# Shaping a minibinder against a C-deglycosylation enzyme

Our target was the beta subunit of a C-deglycosylation enzyme from Bacillota, possibly just one domain of it: MFDAYLIKDGSFQNYEENGETAGFKVDVHIGEYRGCFLSLVRGYYVEVDGVEYPLETQKFEINNKAPRTFEEIAKAAWEHWDYDDYATLYVACPGGLAKGKHRLGLMQGLMTQYGWQAHDQEWIDNTPLPREMAGKQQEVYYFDVEI

We began with this 71-residue minibinder: MKTARGREFRRLHDAILEAAENDDDESLVYYLDEIYDEFHGDPEVSVYDVFLVLKKNFGKSKIVREWLARQ

The predicted pose of the binder on its target:
């Protein structure tokens, strides 16, 4: 459904830092019908070949700025992820992934809400981490990718 | 947003956050009323995303809490 647009074809690859392969990255699209304010982006559930890469291994590159942790993204109240823009998700994985085919699992954690209700403060205060929702309250999308 | 309407939505959002940051209660209420009146029900943007940003980043503000509770 949205899975055809959640990642950019051909963008899954290892990346280098200081001359060493530091992990993998993929270009991602917002999984909603419209753009989202950046501070509402919680981060991702990330799984590759059954191995989870937790939130602290992730960085997000958007709006022509260097990759930032999702803790930093949470403070970017004035920024927006425009609907037509791809961002790049970086995942720390020393040595990167082996060349060949992989199965990437992603769940995009957005704090978006249609309509306003009296209990919304409680929802914000109790918003779970992406790994706590993945495969339970929210679907994980899987992609056959290759490095 | 790249349209003229999208830019106006972003301008009002930025004005709301600036008012909240500066504890400017009169401007905050003014711009919140304006963004709601102009963009409520809009198919391309959601005023409720602005309310979420405001609540998440300035939710300890008394006037923010009181305004959002009445909505």
């Amino acid at each position: 459904m949205f899975d055809a647009y959640l990642i950019k074809d051909g963008s899954f690859q290892n990346y280098e830092e200081n001359g060493e392969t530091a992990g993998f990255k993929v270009d991602v699209h917002i999984g909603e019908y419209r753009g989202c304010f950046l501070s509402l982006v919680r981060g991702y559930y990330v799984e590759v070949d059954g191995v989870e890469y937790p939130l602290e291994t992730q960085k997000f590159e958007i709006n022509n700025k260097a990759p930032r942790t999702f803790e930093e993204i949470a403070k970017a109240a004035w920024e927006h992820w425009d609907y037509d823009d791809y961002a790049t998700l970086y995942v720390a994985c020393p040595g990167g992934l082996a060349k060949g085919k992989h199965r990437l699992g992603l769940m995009q954690g957005l704090m978006t809400q249609y309509g306003w209700q009296a209990h919304d403060q409680e929802w914000i205060d109790n918003t779970p981490l992406p790994r706590e929702m993945a495969g339970k309250q929210q679907e994980v999308y899987y992609f056959d990718v290759e490095i | 947003m790249k349209t003229a309407r999208g830019r106006e939505f972003r301008r009002l959002h930025d004005a709301i956050l600036e008012a909240a940051e500066n504890d400017d209660d009169e401007s905050l209420v003014y711009y919140l009323d304006e963004i709601y009146d102009e963009f409520h029900g809009d198919p391309e943007v959601s005023v409720y995303d602005v309310f979420l940003v405001l609540k998440k980043n300035f939710g300890k503000s008394k006037i923010v809490r009181e305004w959002l509770a009445r909505q």

Let's look at the site. The binder's first helix lay against target loops carrying Phe37, Ala77, Trp78, His80 and Asp82. Its third helix also touched Phe37 and continued across the target's Ser39, Leu40, Trp116, Gln121 and Ile124.

Every structure and binding effect here was computed, and none was measured in a laboratory. In each round, a script made one substitution in the incumbent, the best design so far.

## Around the target's Phe37 and Asp82

We started with Met1Thr, and predicted affinity was essentially unchanged. The backbone of the binder's methionine had hydrogen-bonded to the target's Asp82, which threonine only grazed. That terminal bond apparently mattered little, and the starting design remained the incumbent.

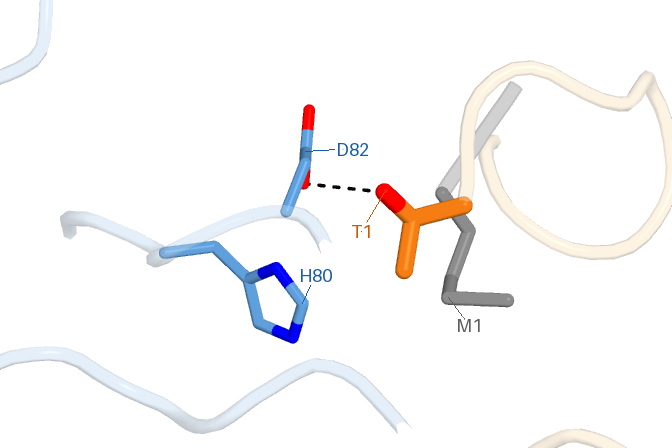
Met1Thr near the target's His80 and Asp82, with the old side chain gray, the new one orange and target residues blue. In every panel, a dashed line is a polar contact in that particular model; the text goes by what most predictions agree on, which may be fewer bonds.

Arg10His, in the first helix, had a neutral predicted effect. Histidine preserved arginine's contacts with the target's Phe37 and His80 but gave up its salt bridge to Asp82. The charge pair seemed dispensable, though arginine stayed.

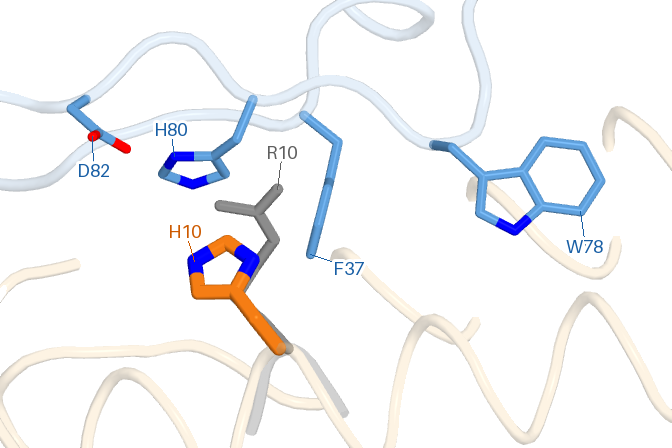
Arg10His with the target's Phe37, Trp78, His80 and Asp82.

With Val50Leu, in the third helix, predicted affinity held level. Valine had rested against the target's Phe37, while the longer leucine hardly met it. Other contacts came and went, and we kept valine.

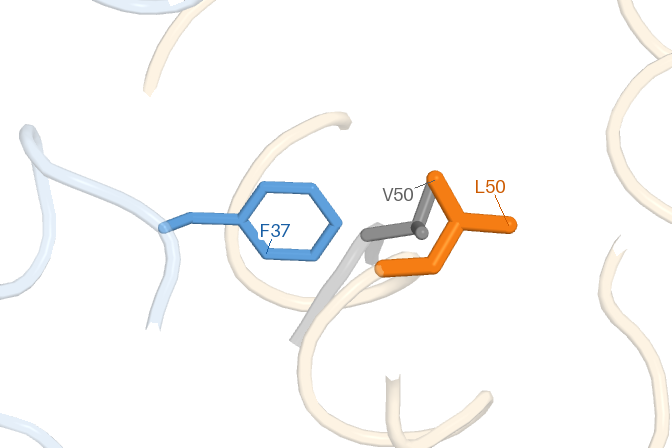
Val50Leu beside the target's Phe37.

## The third helix near the target's Gln121 and Trp116

For Lys55Val, predicted affinity was much higher. Lysine had lain against the target's Gln121 and Ile124, hydrogen-bonding to the former. Valine touched both and bonded to Gln121 through its backbone. Nearby, the binder's Asp49 reached the target's Leu40, Val53 reached Ala77, and Asn57 gained a hydrogen bond to the backbone of Ala74.

A compact, nonpolar side chain probably suited Ile124 and let the helix settle more closely. This design became the incumbent.

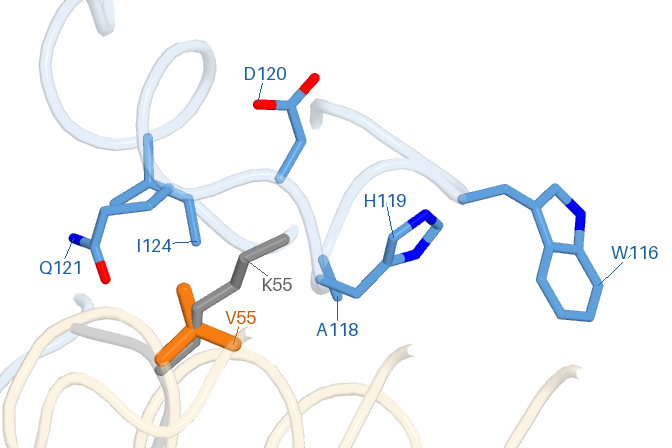
Lys55Val among the target's Trp116, Ala118, His119, Asp120, Gln121 and Ile124.

Phe51Leu, a turn earlier, left predicted affinity about where it was. In the new incumbent, phenylalanine only brushed the target's Ala118. Leucine leaned on the target's Trp116, but this brought no evident benefit and was not carried forward.

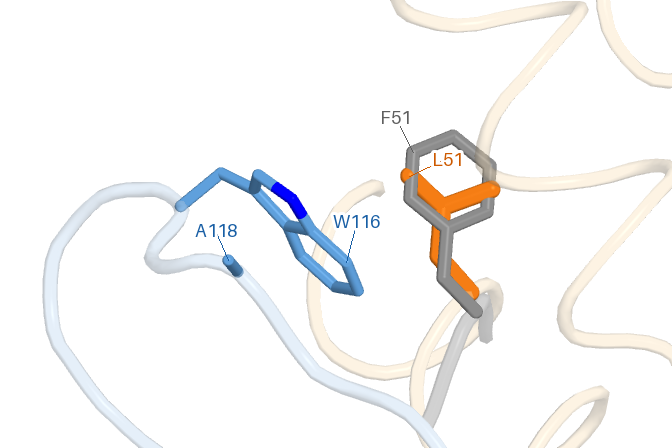
Phe51Leu near the target's Trp116 and Ala118.

## The first helix over the target's Ala77 and Trp78

Leu17Lys was expected to be a much weaker binder. Leucine had covered the target's Ala77 and Trp78, whereas lysine reached only Trp78. The binder's Phe9 also lost the target's Phe37, and Asp14 lost Trp78. A charge on this nonpolar patch likely unsettled the helix, so leucine stayed.

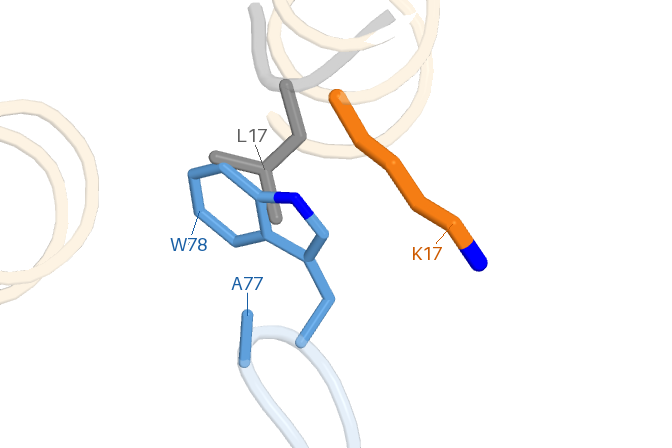
Leu17Lys against the target's Ala77 and Trp78.

What about the opposite charge? The predicted effect of Leu17Asp was strongly negative. Aspartate touched and hydrogen-bonded to the target's Trp78, but it too let go of Ala77, and the binder's Asn57 lost its bond to the target's Ser39. Together, these rounds suggested that the position needed hydrocarbon more than either charge. We again retained leucine.

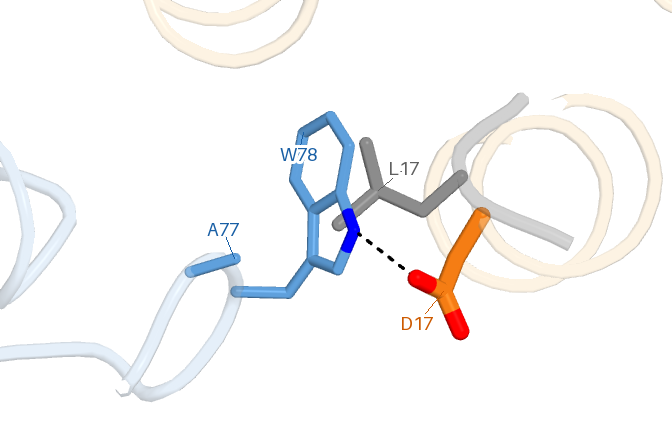
Leu17Asp against the target's Ala77 and Trp78.

## The loop at the target's Arg34, and the third helix at Leu40

Glu44Asp, in a binder loop, made no real difference to predicted affinity. Both acidic side chains made only glancing contact with the target's Arg34, so shortening one presumably had little to disturb. The incumbent stood.

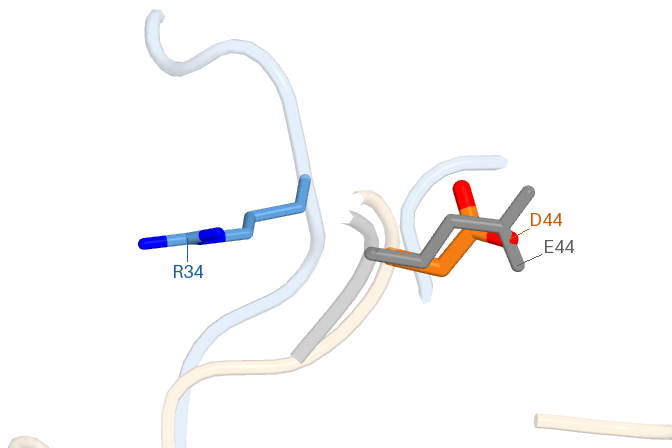
Glu44Asp near the target's Arg34.

Back in the third helix, Leu52Arg was expected to bind about as well as the incumbent. Leucine had nestled among the target's Leu40, Ala118 and Ile124. Arginine kept Leu40, reached Thr112 and Trp116, hydrogen-bonded to the backbones of Gln113 and Gly115, and formed a salt bridge with Asp120.

Why no gain? Perhaps those bonds merely paid for stripping water from the charge and leaving Ala118 and Ile124. We kept leucine.

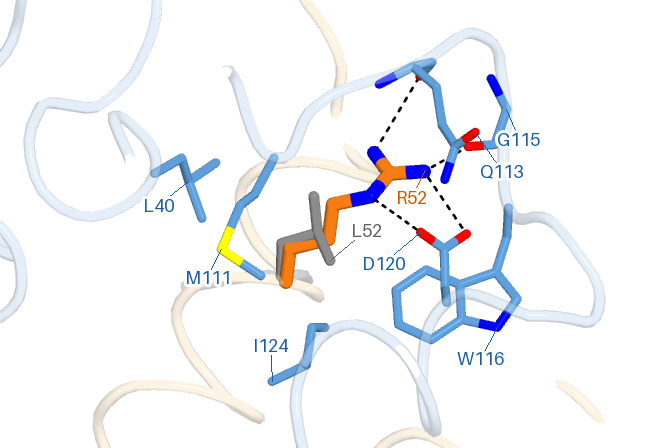
Leu52Arg among the target's Leu40, Gln113, Gly115, Trp116, Asp120 and Ile124.

## Between the target's Phe37 and Ala77

His13Tyr, in the first helix, gave a higher predicted affinity. Like histidine, tyrosine lay against the target's Phe37 and hydrogen-bonded to the backbone of Ala77. The binder's Arg10 gained a bond to the target's Trp78 backbone, while Met1 lost its bond to Asp82 and Val53 lost touch with Ala77.

The contacts alone did not explain the gain, though the larger ring may have filled the space better. This design, carrying Val55 and Tyr13, became the incumbent.

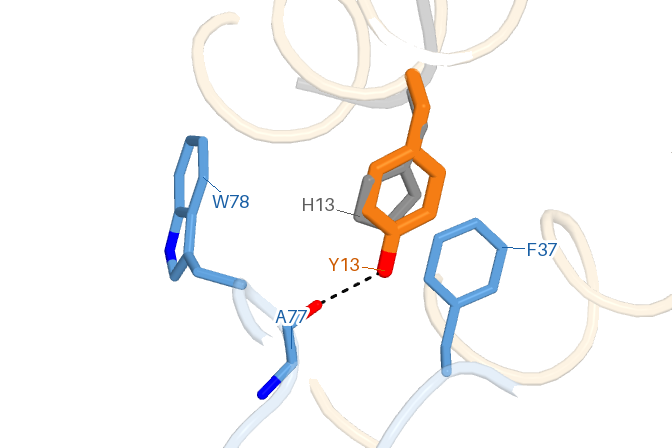
His13Tyr with the target's Phe37, Ala77 and Trp78.

## The target's Leu40 and Trp78 surfaces

Leu52Phe lowered predicted affinity, and leucine stayed. Phenylalanine retained leucine's contacts with the target's Leu40, Thr112 and Ile124, lost Ala118, and added Gln113, Trp116, Asp120 and Trp123. Since the long, flexible arginine had been tolerated, size alone seemed an unlikely cause. A rigid ring may have fitted poorly, or crowded Asp120 without pairing with its charge.

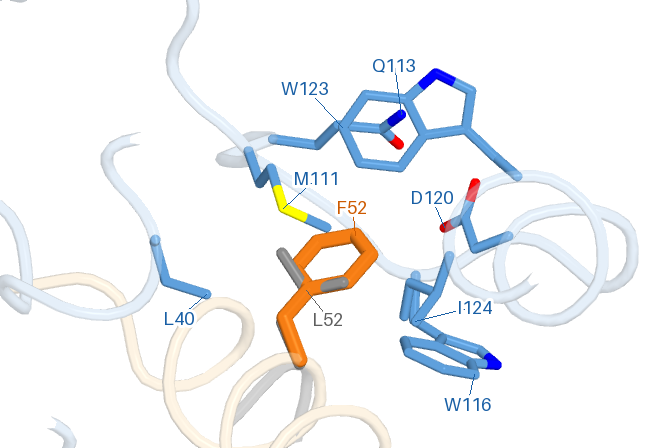
Leu52Phe among the target's Leu40, Gln113, Trp116, Asp120, Trp123 and Ile124.

For Glu18Arg, in the first helix, the predicted effect was negligible. Both side chains merely skimmed the target's Trp78, although the binder's Glu21 now touched it. Charge appeared unimportant at this edge, and we kept glutamate.

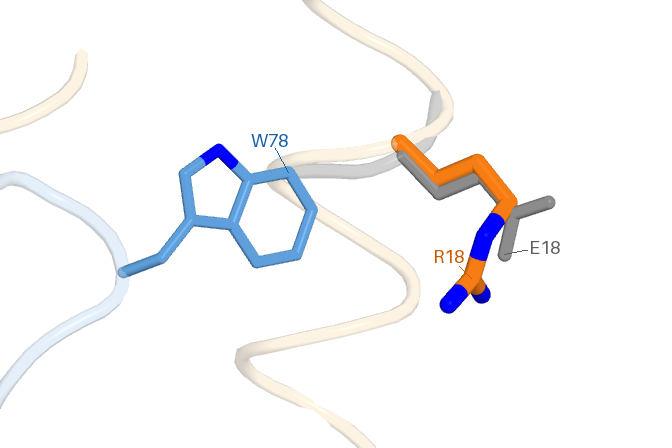
Glu18Arg near the target's Trp78.

## At the target's Phe37 and His119

Predicted affinity was far lower with Phe9Leu. The binder's phenylalanine, in the first helix, had sat against the target's Phe37, but leucine made no lasting contact with the target. Along the helix, Tyr13 and Leu17 lost their hold on the target's Ala77, and Asp14 left Trp78. The ring probably braced this whole stretch, and it stayed.

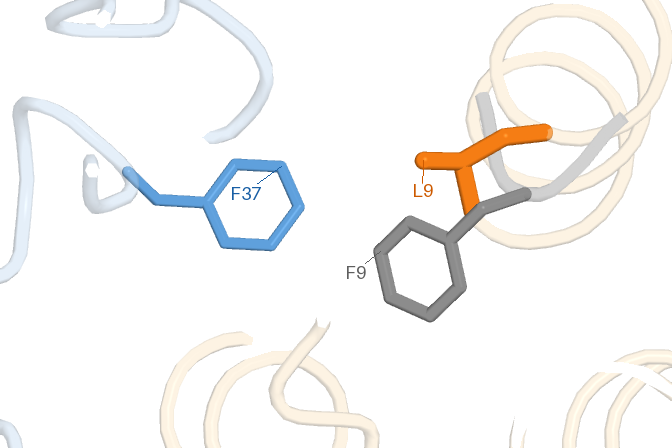
Phe9Leu beside the target's Phe37.

Arg65Lys, in the fourth helix, scarcely moved predicted affinity. Either long, positive side chain could lie against the target's His119, so the two seemed interchangeable. The incumbent was unchanged.

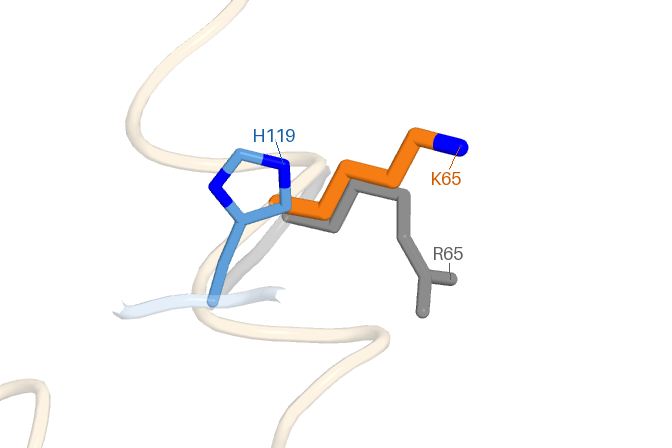
Arg65Lys beside the target's His119.

With Phe9Trp, we had a design expected to be a far weaker binder. Tryptophan kept the contact with the target's Phe37, added Trp78 and hydrogen-bonded to its backbone, but the binder shifted position. Its Tyr13 lost both Phe37 and the bond to Ala77, and Arg10 lost its bond to Trp78. We retained phenylalanine, inferring that leucine offered too little reach and tryptophan too much bulk.

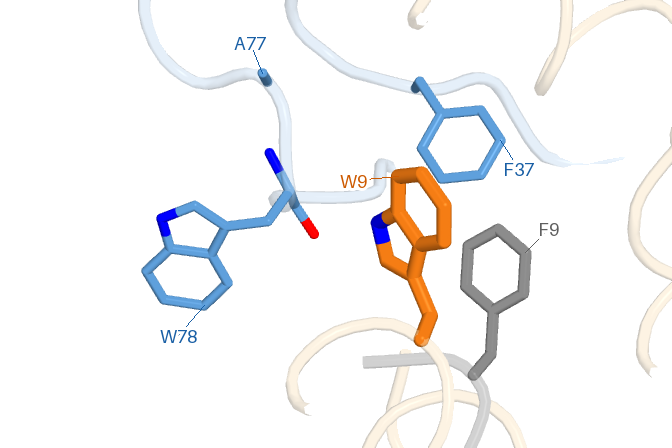
Phe9Trp with the target's Phe37, Ala77 and Trp78, the old binder laid onto the new pose.

## The third helix from the target's Phe37 to Ile124

Val53Phe had a large negative predicted effect and was dropped. Valine had tucked against the target's Phe37 and Leu40. With phenylalanine, the binder could not be placed reliably, so its new contacts were unknown. Most likely there was no room for a ring.

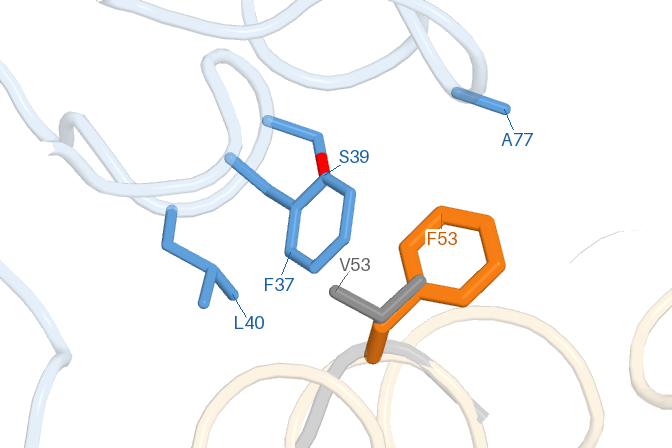
Val53Phe with the target's Phe37, Ser39, Leu40 and Ala77.

Val55Gln brought much lower predicted affinity, and valine stayed. Valine had rested on the target's Gln121 and Ile124, while glutamine touched Asp120 and Ile124 and hydrogen-bonded to Gln121. The binder's Leu52 lost the target's Thr112, and Arg65 lost His119. As with lysine, a longer polar side chain seemed to suit this spot poorly despite its hydrogen bond.

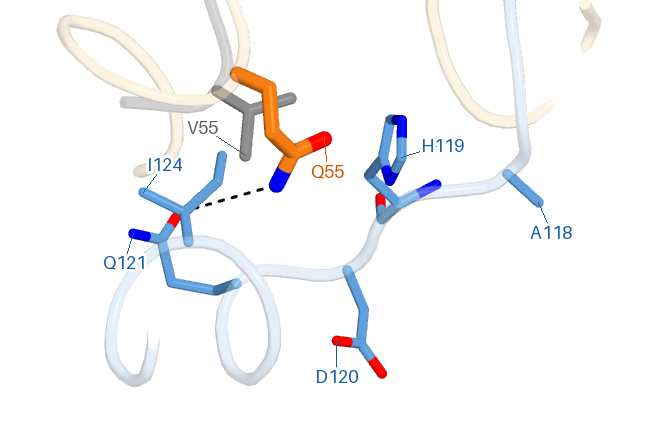
Val55Gln among the target's Ala118, His119, Asp120, Gln121 and Ile124.

## What this target wants

The best design combined Lys55Val and His13Tyr, with a confidently modelled interface and a much higher predicted affinity than the start: MKTARGREFRRLYDAILEAAENDDDESLVYYLDEIYDEFHGDPEVSVYDVFLVLVKNFGKSKIVREWLARQ

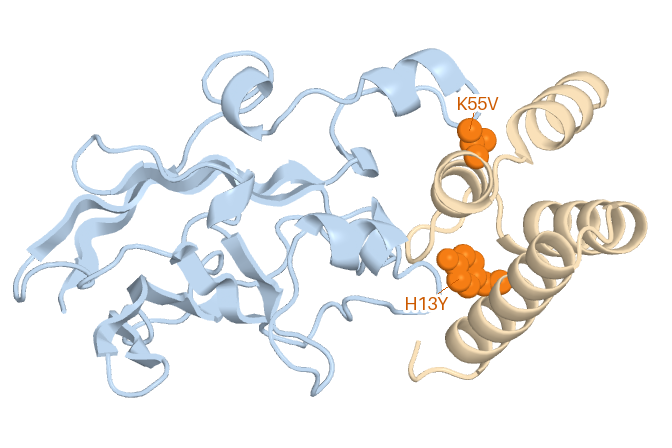
The final complex, target in pale blue and binder in pale orange, with the side chains changed by Lys55Val and His13Tyr as orange spheres.

So what should you take away? In the binder's first helix, the predictions favored phenylalanine at 9 and tyrosine at 13 against the target's Phe37, with nonpolar leucine at 17 over Ala77 and Trp78.

In the third helix, they favored compact, nonpolar side chains: valine at 53 against the target's Phe37 and Leu40, and valine at 55 beside Gln121 and Ile124. At 52, leucine suited Leu40 and Ile124, though arginine was tolerated. The binder's Lys56 and Asn57 supplied hydrogen bonds to the target's Ser39 and Ala74, but were never varied.

The predictions argued against a charge at binder position 17, leucine or tryptophan at 9, phenylalanine at 52 or 53, and long polar side chains at 55. They were indifferent to the substitutions tried at 1, 10, 18, 44, 50, 51 and 65. Overall, they favored a close fit to the target's nonpolar patches over extra hydrogen bonds or salt bridges.